Interface chemistry of a nanobody designed against a phage protein from Bacilli

The target was a phage protein from Bacilli, or possibly one domain of it.

Target sequence: MIEDVEKLAMLYDRVMENLQEFSMPAEEQIKKLKGFPVADEVASDFSDITLNYAKELFENAWITLEQYQQFLNIDEKLDDMSKDKELWCEEALRNASEWEKCREAGAELLTSLGY

Starting nanobody (VHH) sequence: QVQLVESGGGLVQAGGSLRLSCAASGFNISRVFMAWFRRAPGKEREFVAAIAGRSGNTFYTDSVKGRFTISRDHAKNTVSLQMNSLRPEDTAVYYCATLRARGGDGYWGQGTRVTVSA

Computed backbone of the complex, before any changes:
């Protein structure tokens, strides 16, 4: 029980950190994430960490269904974007409206979660 | 629960080939940046190759470019590493991982040993 709360609190903190990374201006994402193409890292971090942790938080009633649906909506948008190879580079991260909308959706979700 | 299971390691002569395989369960590799790392005796884990989940872009450390190929099979939810023109310096335990596993947020397999004899 106490260990479960501590685990969920850690997951919540990691989700919040990753959503901030997902939502920050593109130049800050590029500066923060080194070594690999930033667009791919941003999307992978969302799917690997943020979405999986959000599911566990939802299953334990730490976030609402409406909040969880917002995570799923972002995942769906990233799936749609994967059909367009031109979106997976730094130029697109900076300039494509699809990425701007991703950052806006992340920011709205952060606000919903009390950021 | 997430699990990564490597297979395909073994002993091979220099100049030979091996194909490593990593079966993933508990998540969809099509959405995640997957990677192979290796640890040679007495050394730290080092990056070998990666494949971006959504874009399909591939990346390699300089020492394996042109010799190793990372690929994936979405239907089997597996990632593979084809290793050609093997050298004794490639001797290591090879690990399948999510890219963020180095930072403690992802997942590691148990590793598969590759030994390349002169």
């Amino acid at each position: 029980m106490i260990e479960d709360v501590e685990k969920l609190a850690m997951l919540y903190d990691r989700v919040m950190e990753n959503l901030q990374e997902f939502s920050m201006p593109a130049e800050e994402q590029i500066k923060k994430l080194k070594g690999f193409p930033v667009a791919d890292e941003v999307a992978s971090d969302f799917s690997d960490i943020t979405l999986n942790y959000a599911k566990e938080l939802f299953e334990n009633a730490w976030i609402t269904l409406e909040q969880y649906q917002q995570f799923l909506n972002i995942d769906e948008k990233l799936d749609d974007m994967s059909k367009d190879k031109e979106l997976w580079c730094e130029e697109a991260l900076r300039n494509a409206s699809e990425w701007e909308k991703c950052r806006e959706a992340g920011a709205e979700l952060l606000t919903s979660l009390g950021y | 629960q997430v699990q990564l299971v490597e297979s395909g390691g073994g002993l091979v002569q220099a100049g030979g080939s091996l194909r490593l395989s990593c079966a993933a369960s508990g998540f969809n590799i099509s959405r995640v940046f997957m990677a192979w790392f290796r640890r040679a005796p007495g050394k730290e884990r080092e990056f070998v190759a990666a494949i971006a989940g959504r874009s399909g872009n591939t990346f390699y450390t300089d020492s394996v470019k042109g010799r190793f190929t990372i690929s994936r099979d979405h239907a089997k939810n597996t990632v593979s590493l084809q290793m050609n023109s093997l050298r004794p310096e490639d001797t290591a335990v090879y690990y399948c991982a999510t890219l963020r596993a180095r930072g403690g947020d992802g997942y590691w397999g148990q590793g598969t040993r590759v030994t390349v004899s002169a």

The site was largely helical and rich in acidic residues, including target E17, E21, D40, E41, D48, D75 and D79. It also contained the polar S44 and S47, the basic R14 and K85, and nonpolar residues in both helices (A43, I49, L78) and loops (F36, P37, W88).

All structures and binding effects described here were predicted, not measured. Each trial edited the best design so far, called the template. The first template was the starting nanobody, which could not be placed on the target with confidence.

1. The edit N57F, in CDR2 of the binder, was inferior to the template by the score. It replaced a small amide with an aromatic ring, but neither design had a reliable pose, so no contact could explain the result.

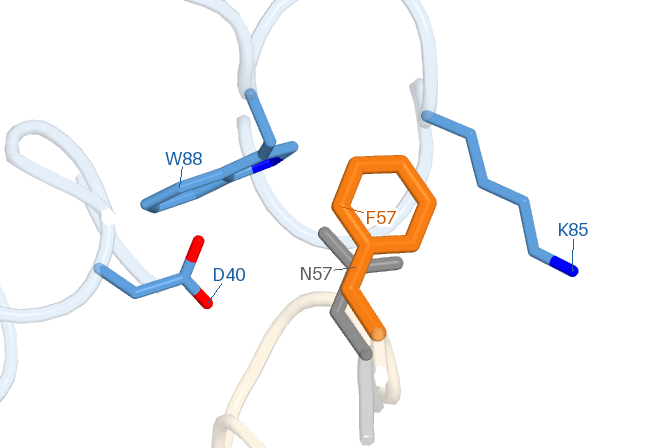
Binder edit N57F near target D40, K85 and W88, with the old side chain in gray, the new one in orange and target residues in blue. These views use one predicted model apiece and draw its polar contacts as dashes; the text goes by what most predictions agree on, which may be fewer bonds.

2. Together, A52N and F59Y were expected to hurt. Both added polar groups to CDR2. The placement of the binder remained uncertain, and the effects of the two edits could not be separated.

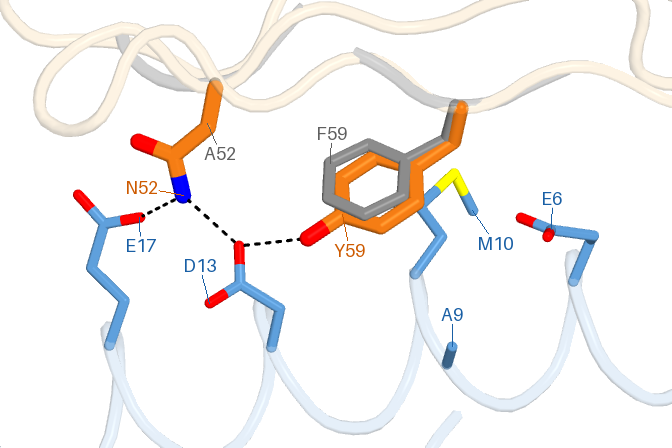
F59Y and A52N with target E6, A9, M10, D13 and E17, the old binder overlaid on the new pose.

3. The combination of F33P, R54S, S55G and D105S was predicted to be damaging. It shortened side chains in all three CDRs, and proline and glycine could also have altered loop shape. Without a dependable pose, the cause stayed unknown.

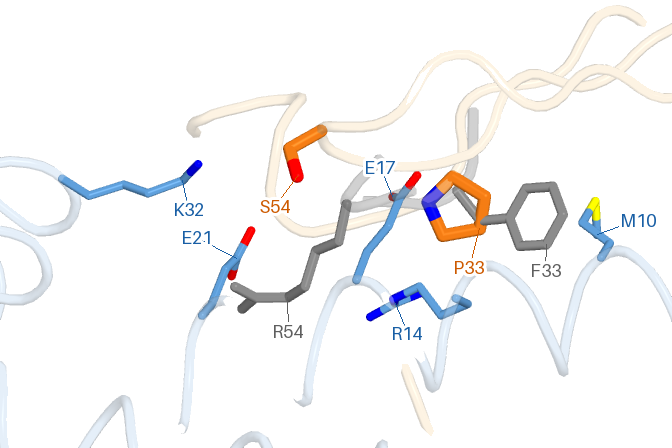
R54S and F33P with target M10, R14, E17, E21 and K32, the old binder overlaid on the new pose.

4. A variant carrying I29V, F33L, A52D and N57R was inferior by the score. Smaller hydrophobic residues in CDR1 and new charges in CDR2 gave no trustworthy contacts to interpret. The starting design remained the template.

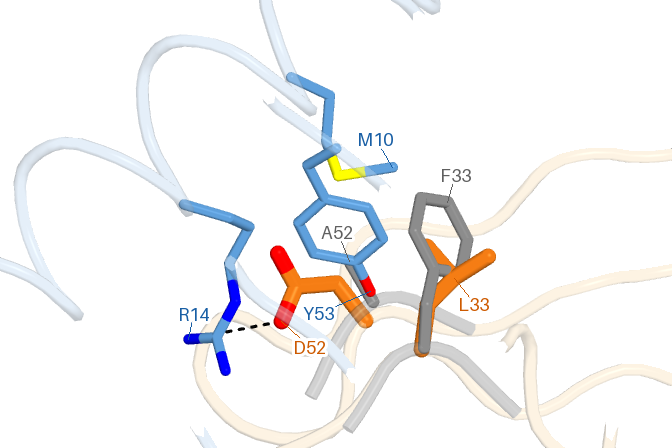
F33L and A52D with target M10, R14 and Y53, the old binder overlaid on the new pose.

5. The CDR2 edit F59L was predicted to be advantageous. The previously unplaced binder now took a confident pose, with L59 resting against target F36. Leucine may have fitted beside this aromatic loop residue more easily than a second ring did. The variant became the template.

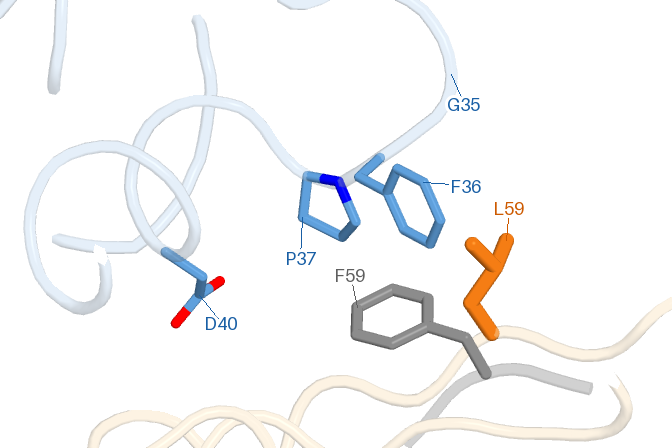
F59L beside target G35, F36, P37 and D40.

6. In CDR1, R31K was expected to help. Binder R31 had formed a salt bridge with target D75, whereas K31 bridged both D75 and D79 and lay against S47. Since the charge was unchanged, the gain probably reflected how lysine's compact ammonium group fitted between acids one helical turn apart. The edit was carried forward.

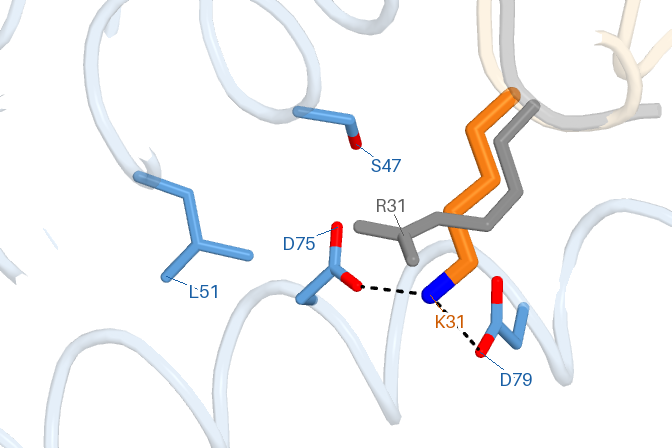
R31K beside target S47, L51, D75 and D79.

7. The neighbouring edit V32T was predicted to be tolerated, scoring about level with the template. Binder V32 had packed against target D48, and the similarly shaped threonine kept that contact while adding a hydrogen bond. The cost of removing water from the hydroxyl may have offset the new bond. The template kept valine.

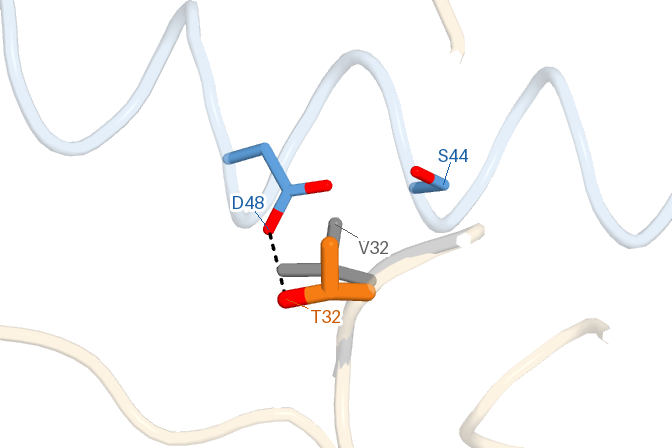
V32T beside target S44 and D48.

8. In CDR2, S55E was predicted to be severely damaging. Binder S55 had hydrogen-bonded to target D40 and packed against W88, and the variant could no longer be placed reliably. A longer, negatively charged side chain was plausibly both crowded and repelled by D40. The edit was discarded.

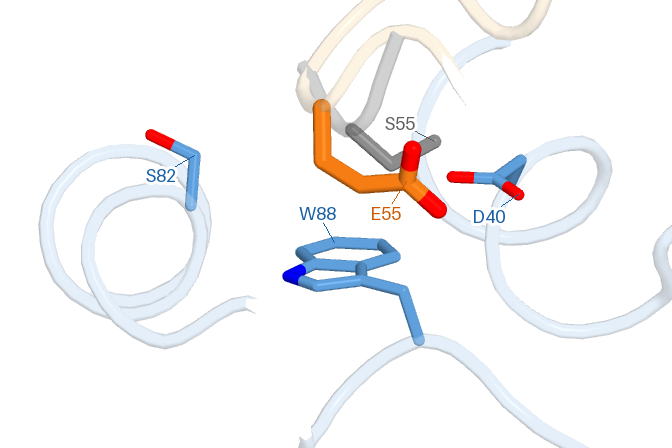
S55E beside target D40, S82 and W88.

9. The pair R54Y and R102E was far inferior by the score. Binder R54 had made salt bridges to target D75 and D79, hydrogen bonds to S47, S82 and the L78 backbone, and packing contacts with L78, D79 and W88. Binder R102 had lain against target F36. The variant had no settled pose, perhaps because it lost positive charge facing an acidic surface, although neither edit was isolated.

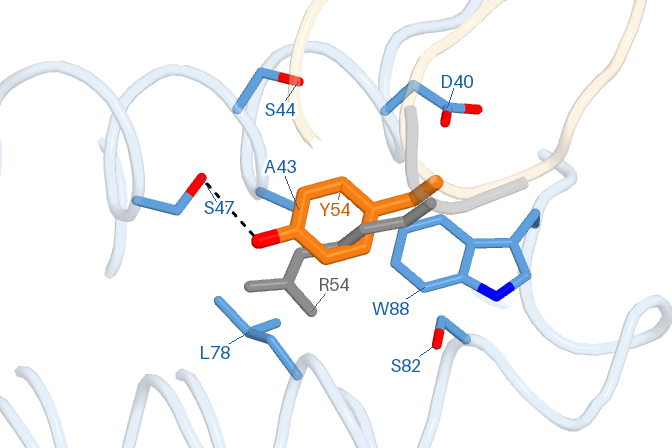
R54Y among target D40, A43, S44, S47, L78, S82 and W88.

10. Combining F33I, A52V, R54L and Y107R was expected to hurt considerably. In the template, binder F33 packed against target P37, D40 and E41, binder A52 met target D40, and binder Y107 grazed target D48. The variant's placement was uncertain. Leucine could not reproduce the polar contacts of R54, but any of the four edits might have contributed.

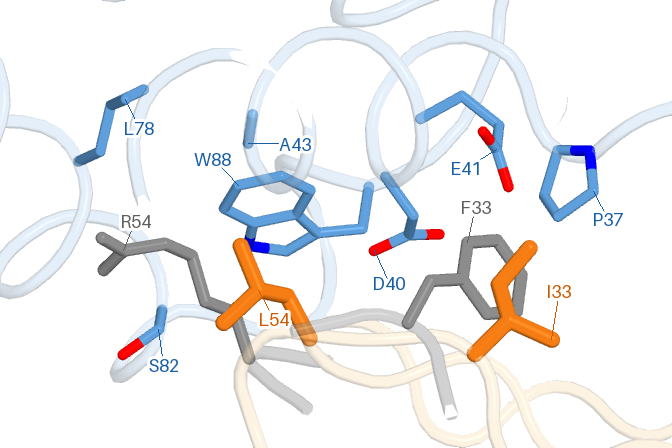
R54L and F33I among target P37, D40, E41, A43, L78, S82 and W88.

11. On its own, R54W was predicted to be strongly damaging. No reliable pose survived the replacement of the arginine that had bridged target D75 and D79. The bulky indole apparently could not make up for those interactions in this template, which still carried only F59L and R31K.

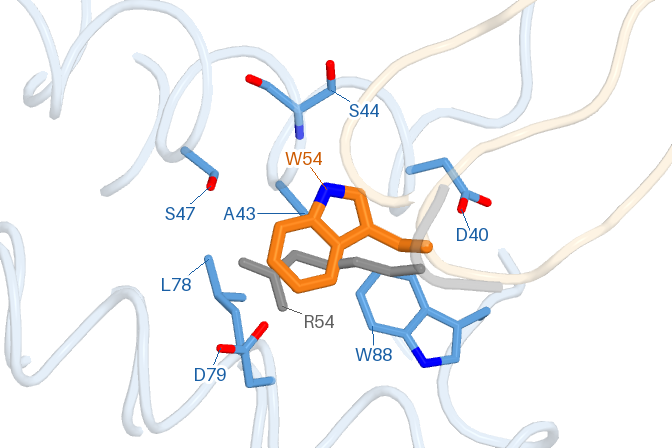
R54W among target D40, A43, S44, S47, L78, D79 and W88.

12. With A52T and L59I, the design was far inferior by the score. Binder A52 and L59 had packed against target D40 and F36, respectively, and the pose became doubtful once they were replaced. Both new side chains branched at the beta carbon, which may have crowded the interface near the backbone. Neither was retained.

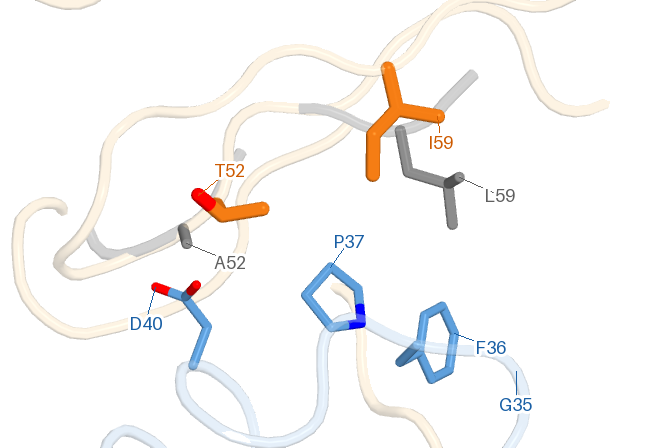
A52T and L59I beside target G35, F36, P37 and D40.

13. The pair F33N and R102S was superior by the score and entered the template. The pose shifted. Where binder F33 had packed against target P37, D40 and E41, N33 hydrogen-bonded to E41 and the D40 backbone, packed against F36 and S44, and kept its backbone bond to S44. At binder position 102, packing against target F36 gave way to hydrogen bonds with E21 and D45. Elsewhere, binder A50 and A52 reached target F36 as binder F47 left it, and binder V32 replaced K31 against target S47. Small hydrogen-bond donors plausibly suited these acidic surroundings, but neither edit could be credited alone.

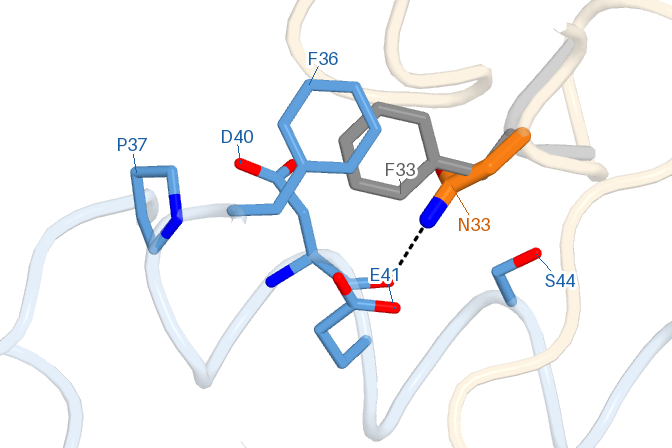
F33N among target F36, P37, D40, E41 and S44.

14. The edit K31G was expected to hurt greatly. It removed the binder side chain that bridged target D75 and D79, and the variant lacked a credible pose. This suggested that the positive charge anchored CDR1, though glycine's flexibility could also have mattered. Lysine stayed.

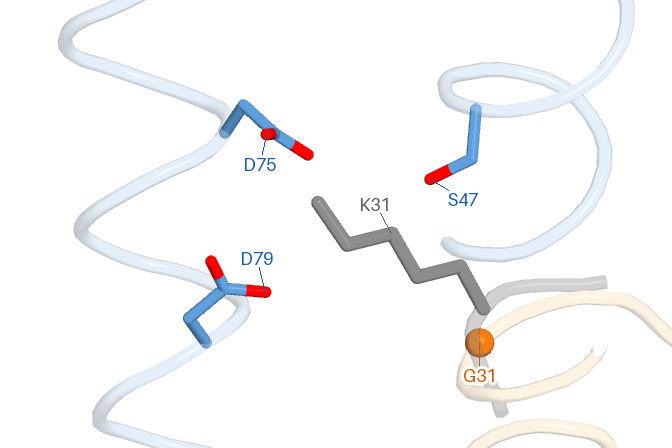
K31G with target S47, D75 and D79, the variant overlaid on the earlier design's pose.

15. Together, S55G and T98H were predicted to be damaging. Binder G55 bonded to target D40 through its backbone but lacked serine's side-chain bond and its packing against W88. Binder H98 hydrogen-bonded to and packed against target D48, which T98 had only brushed. Among other changes, binder R54 lost its bond to target S82 and binder L99 left target F36. The losses apparently outweighed the gains, and the template stood.

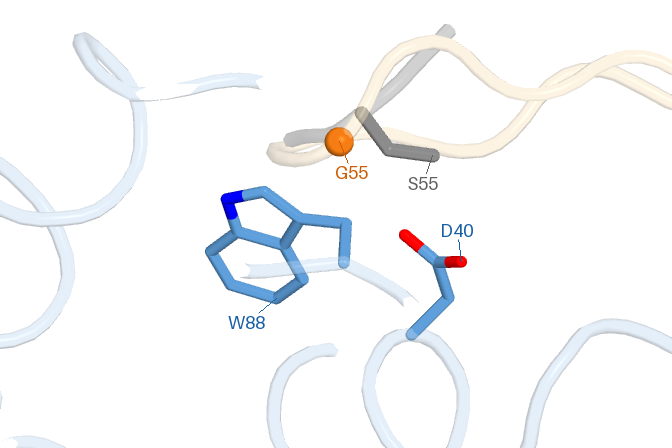
S55G beside target D40 and W88.

16. The set A52L, R54F, S102R and G106D was predicted to be advantageous and was carried forward. In a shifted pose, binder F54 lacked arginine's salt bridges but packed against target A43, S44, S47, L78 and W88, with a backbone hydrogen bond to D40. Binder L52 met target P37 and D40, where alanine had met F36 and D40. The restored R102 traded serine's hydrogen bonds for salt bridges to target E17 and E21, despite lying near the like-charged R14. Binder D106 made no steady contact, and N33 lost its contacts with target F36 and E41. Nonpolar packing thus seemed able to replace charge at position 54. The contrast with tyrosine, leucine and tryptophan could have reflected side-chain shape, the accompanying edits or the different template.

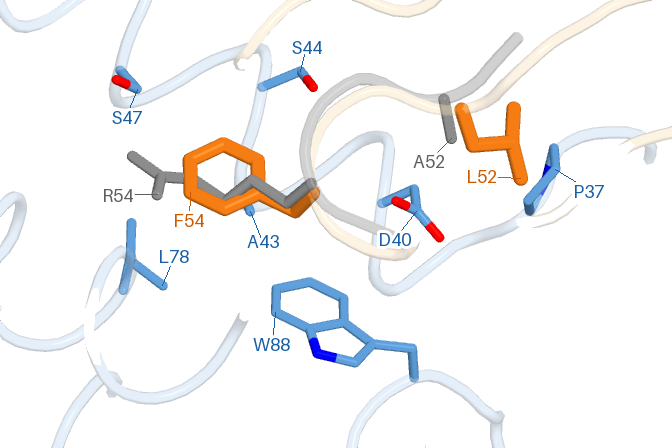
R54F and A52L among target P37, D40, A43, S44, S47, L78 and W88.

17. A variant with S55K and D105E was far inferior by the score. Binder S55 had hydrogen-bonded to target D40 and K85 and rested against W88, while binder D105 had formed a salt bridge with target R14. The variant could not be positioned with confidence. Alongside S55E, this suggested little room at position 55 for a long side chain of either charge, although D105E may have shared the responsibility.

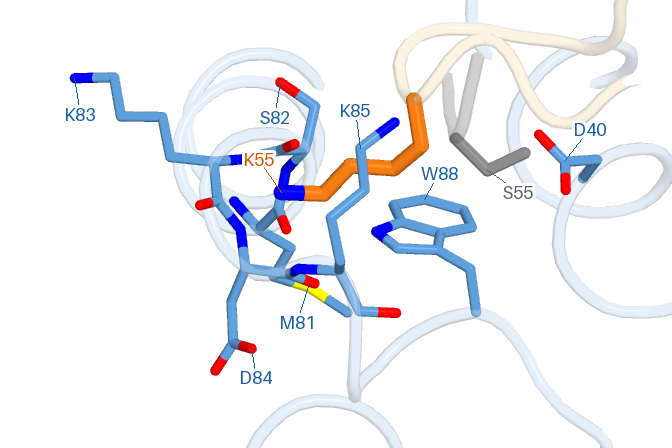
S55K with target D40, S82, K85, W88 and neighbouring residues, the variant overlaid on the earlier design's pose.

18. In CDR3, R100N was expected to hurt substantially. Binder R100 had formed a salt bridge with target D48 and packed against I49, whereas N100 made only glancing contact with E41 and I49. Binder R102 also lost its bridge to target E17, while moving clear of R14. The shorter, neutral amide probably lacked the reach and charge to hold the loop in place, and it was not kept.

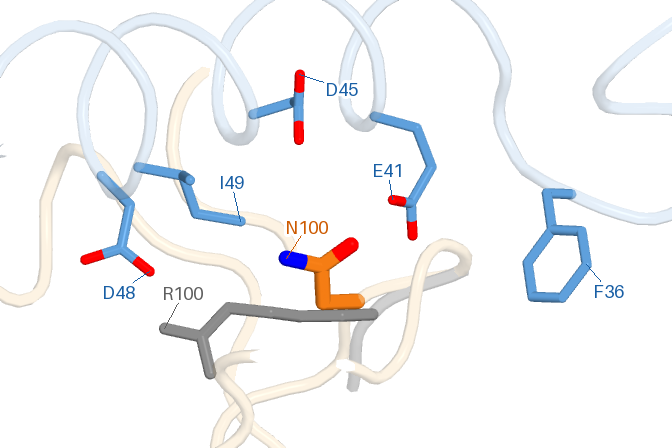
R100N among target F36, E41, D45, D48 and I49.

The best design came from trial 16 and differed from the start by R31K, F33N, A52L, R54F, F59L and G106D. It was far superior to the starting nanobody by the score, and its interface was predicted with moderate confidence.

Final sequence: QVQLVESGGGLVQAGGSLRLSCAASGFNISKVNMAWFRRAPGKEREFVAAILGFSGNTLYTDSVKGRFTISRDHAKNTVSLQMNSLRPEDTAVYYCATLRARGGDDYWGQGTRVTVSA

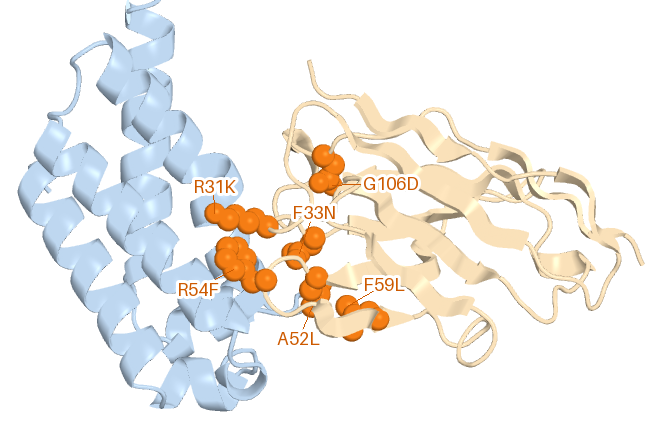
The final complex, with the target in pale blue, the binder in pale orange and side chains differing from the start as orange spheres.

Overall, the predictions favored positive side chains placed against the target's acids: binder K31 at D75 and D79, R100 at D48, and R102 at E17 and E21. Single edits supported the first two most directly. Binder D105 supplied the complementary charge for target R14.

They also favored nonpolar packing, with binder F54 against target A43, L78 and W88, binder L52 against target P37, and binder L99 and A101 against target F36. Leucine at position 59 was advantageous on its own, although it was not among the main final contacts, whereas N33, L52 and F54 were supported only in combination with other edits. At position 55, the preferred residue was a small serine able to hydrogen-bond to target D40.

The predictions argued against removing the charge at binder position 31 or 100, placing a long charged residue at 55, or introducing beta-branched residues at 52 and 59 together. Replacing arginine at 54 was favored only with phenylalanine and its accompanying edits, so hydrophobic bulk alone was not expected to improve binding there.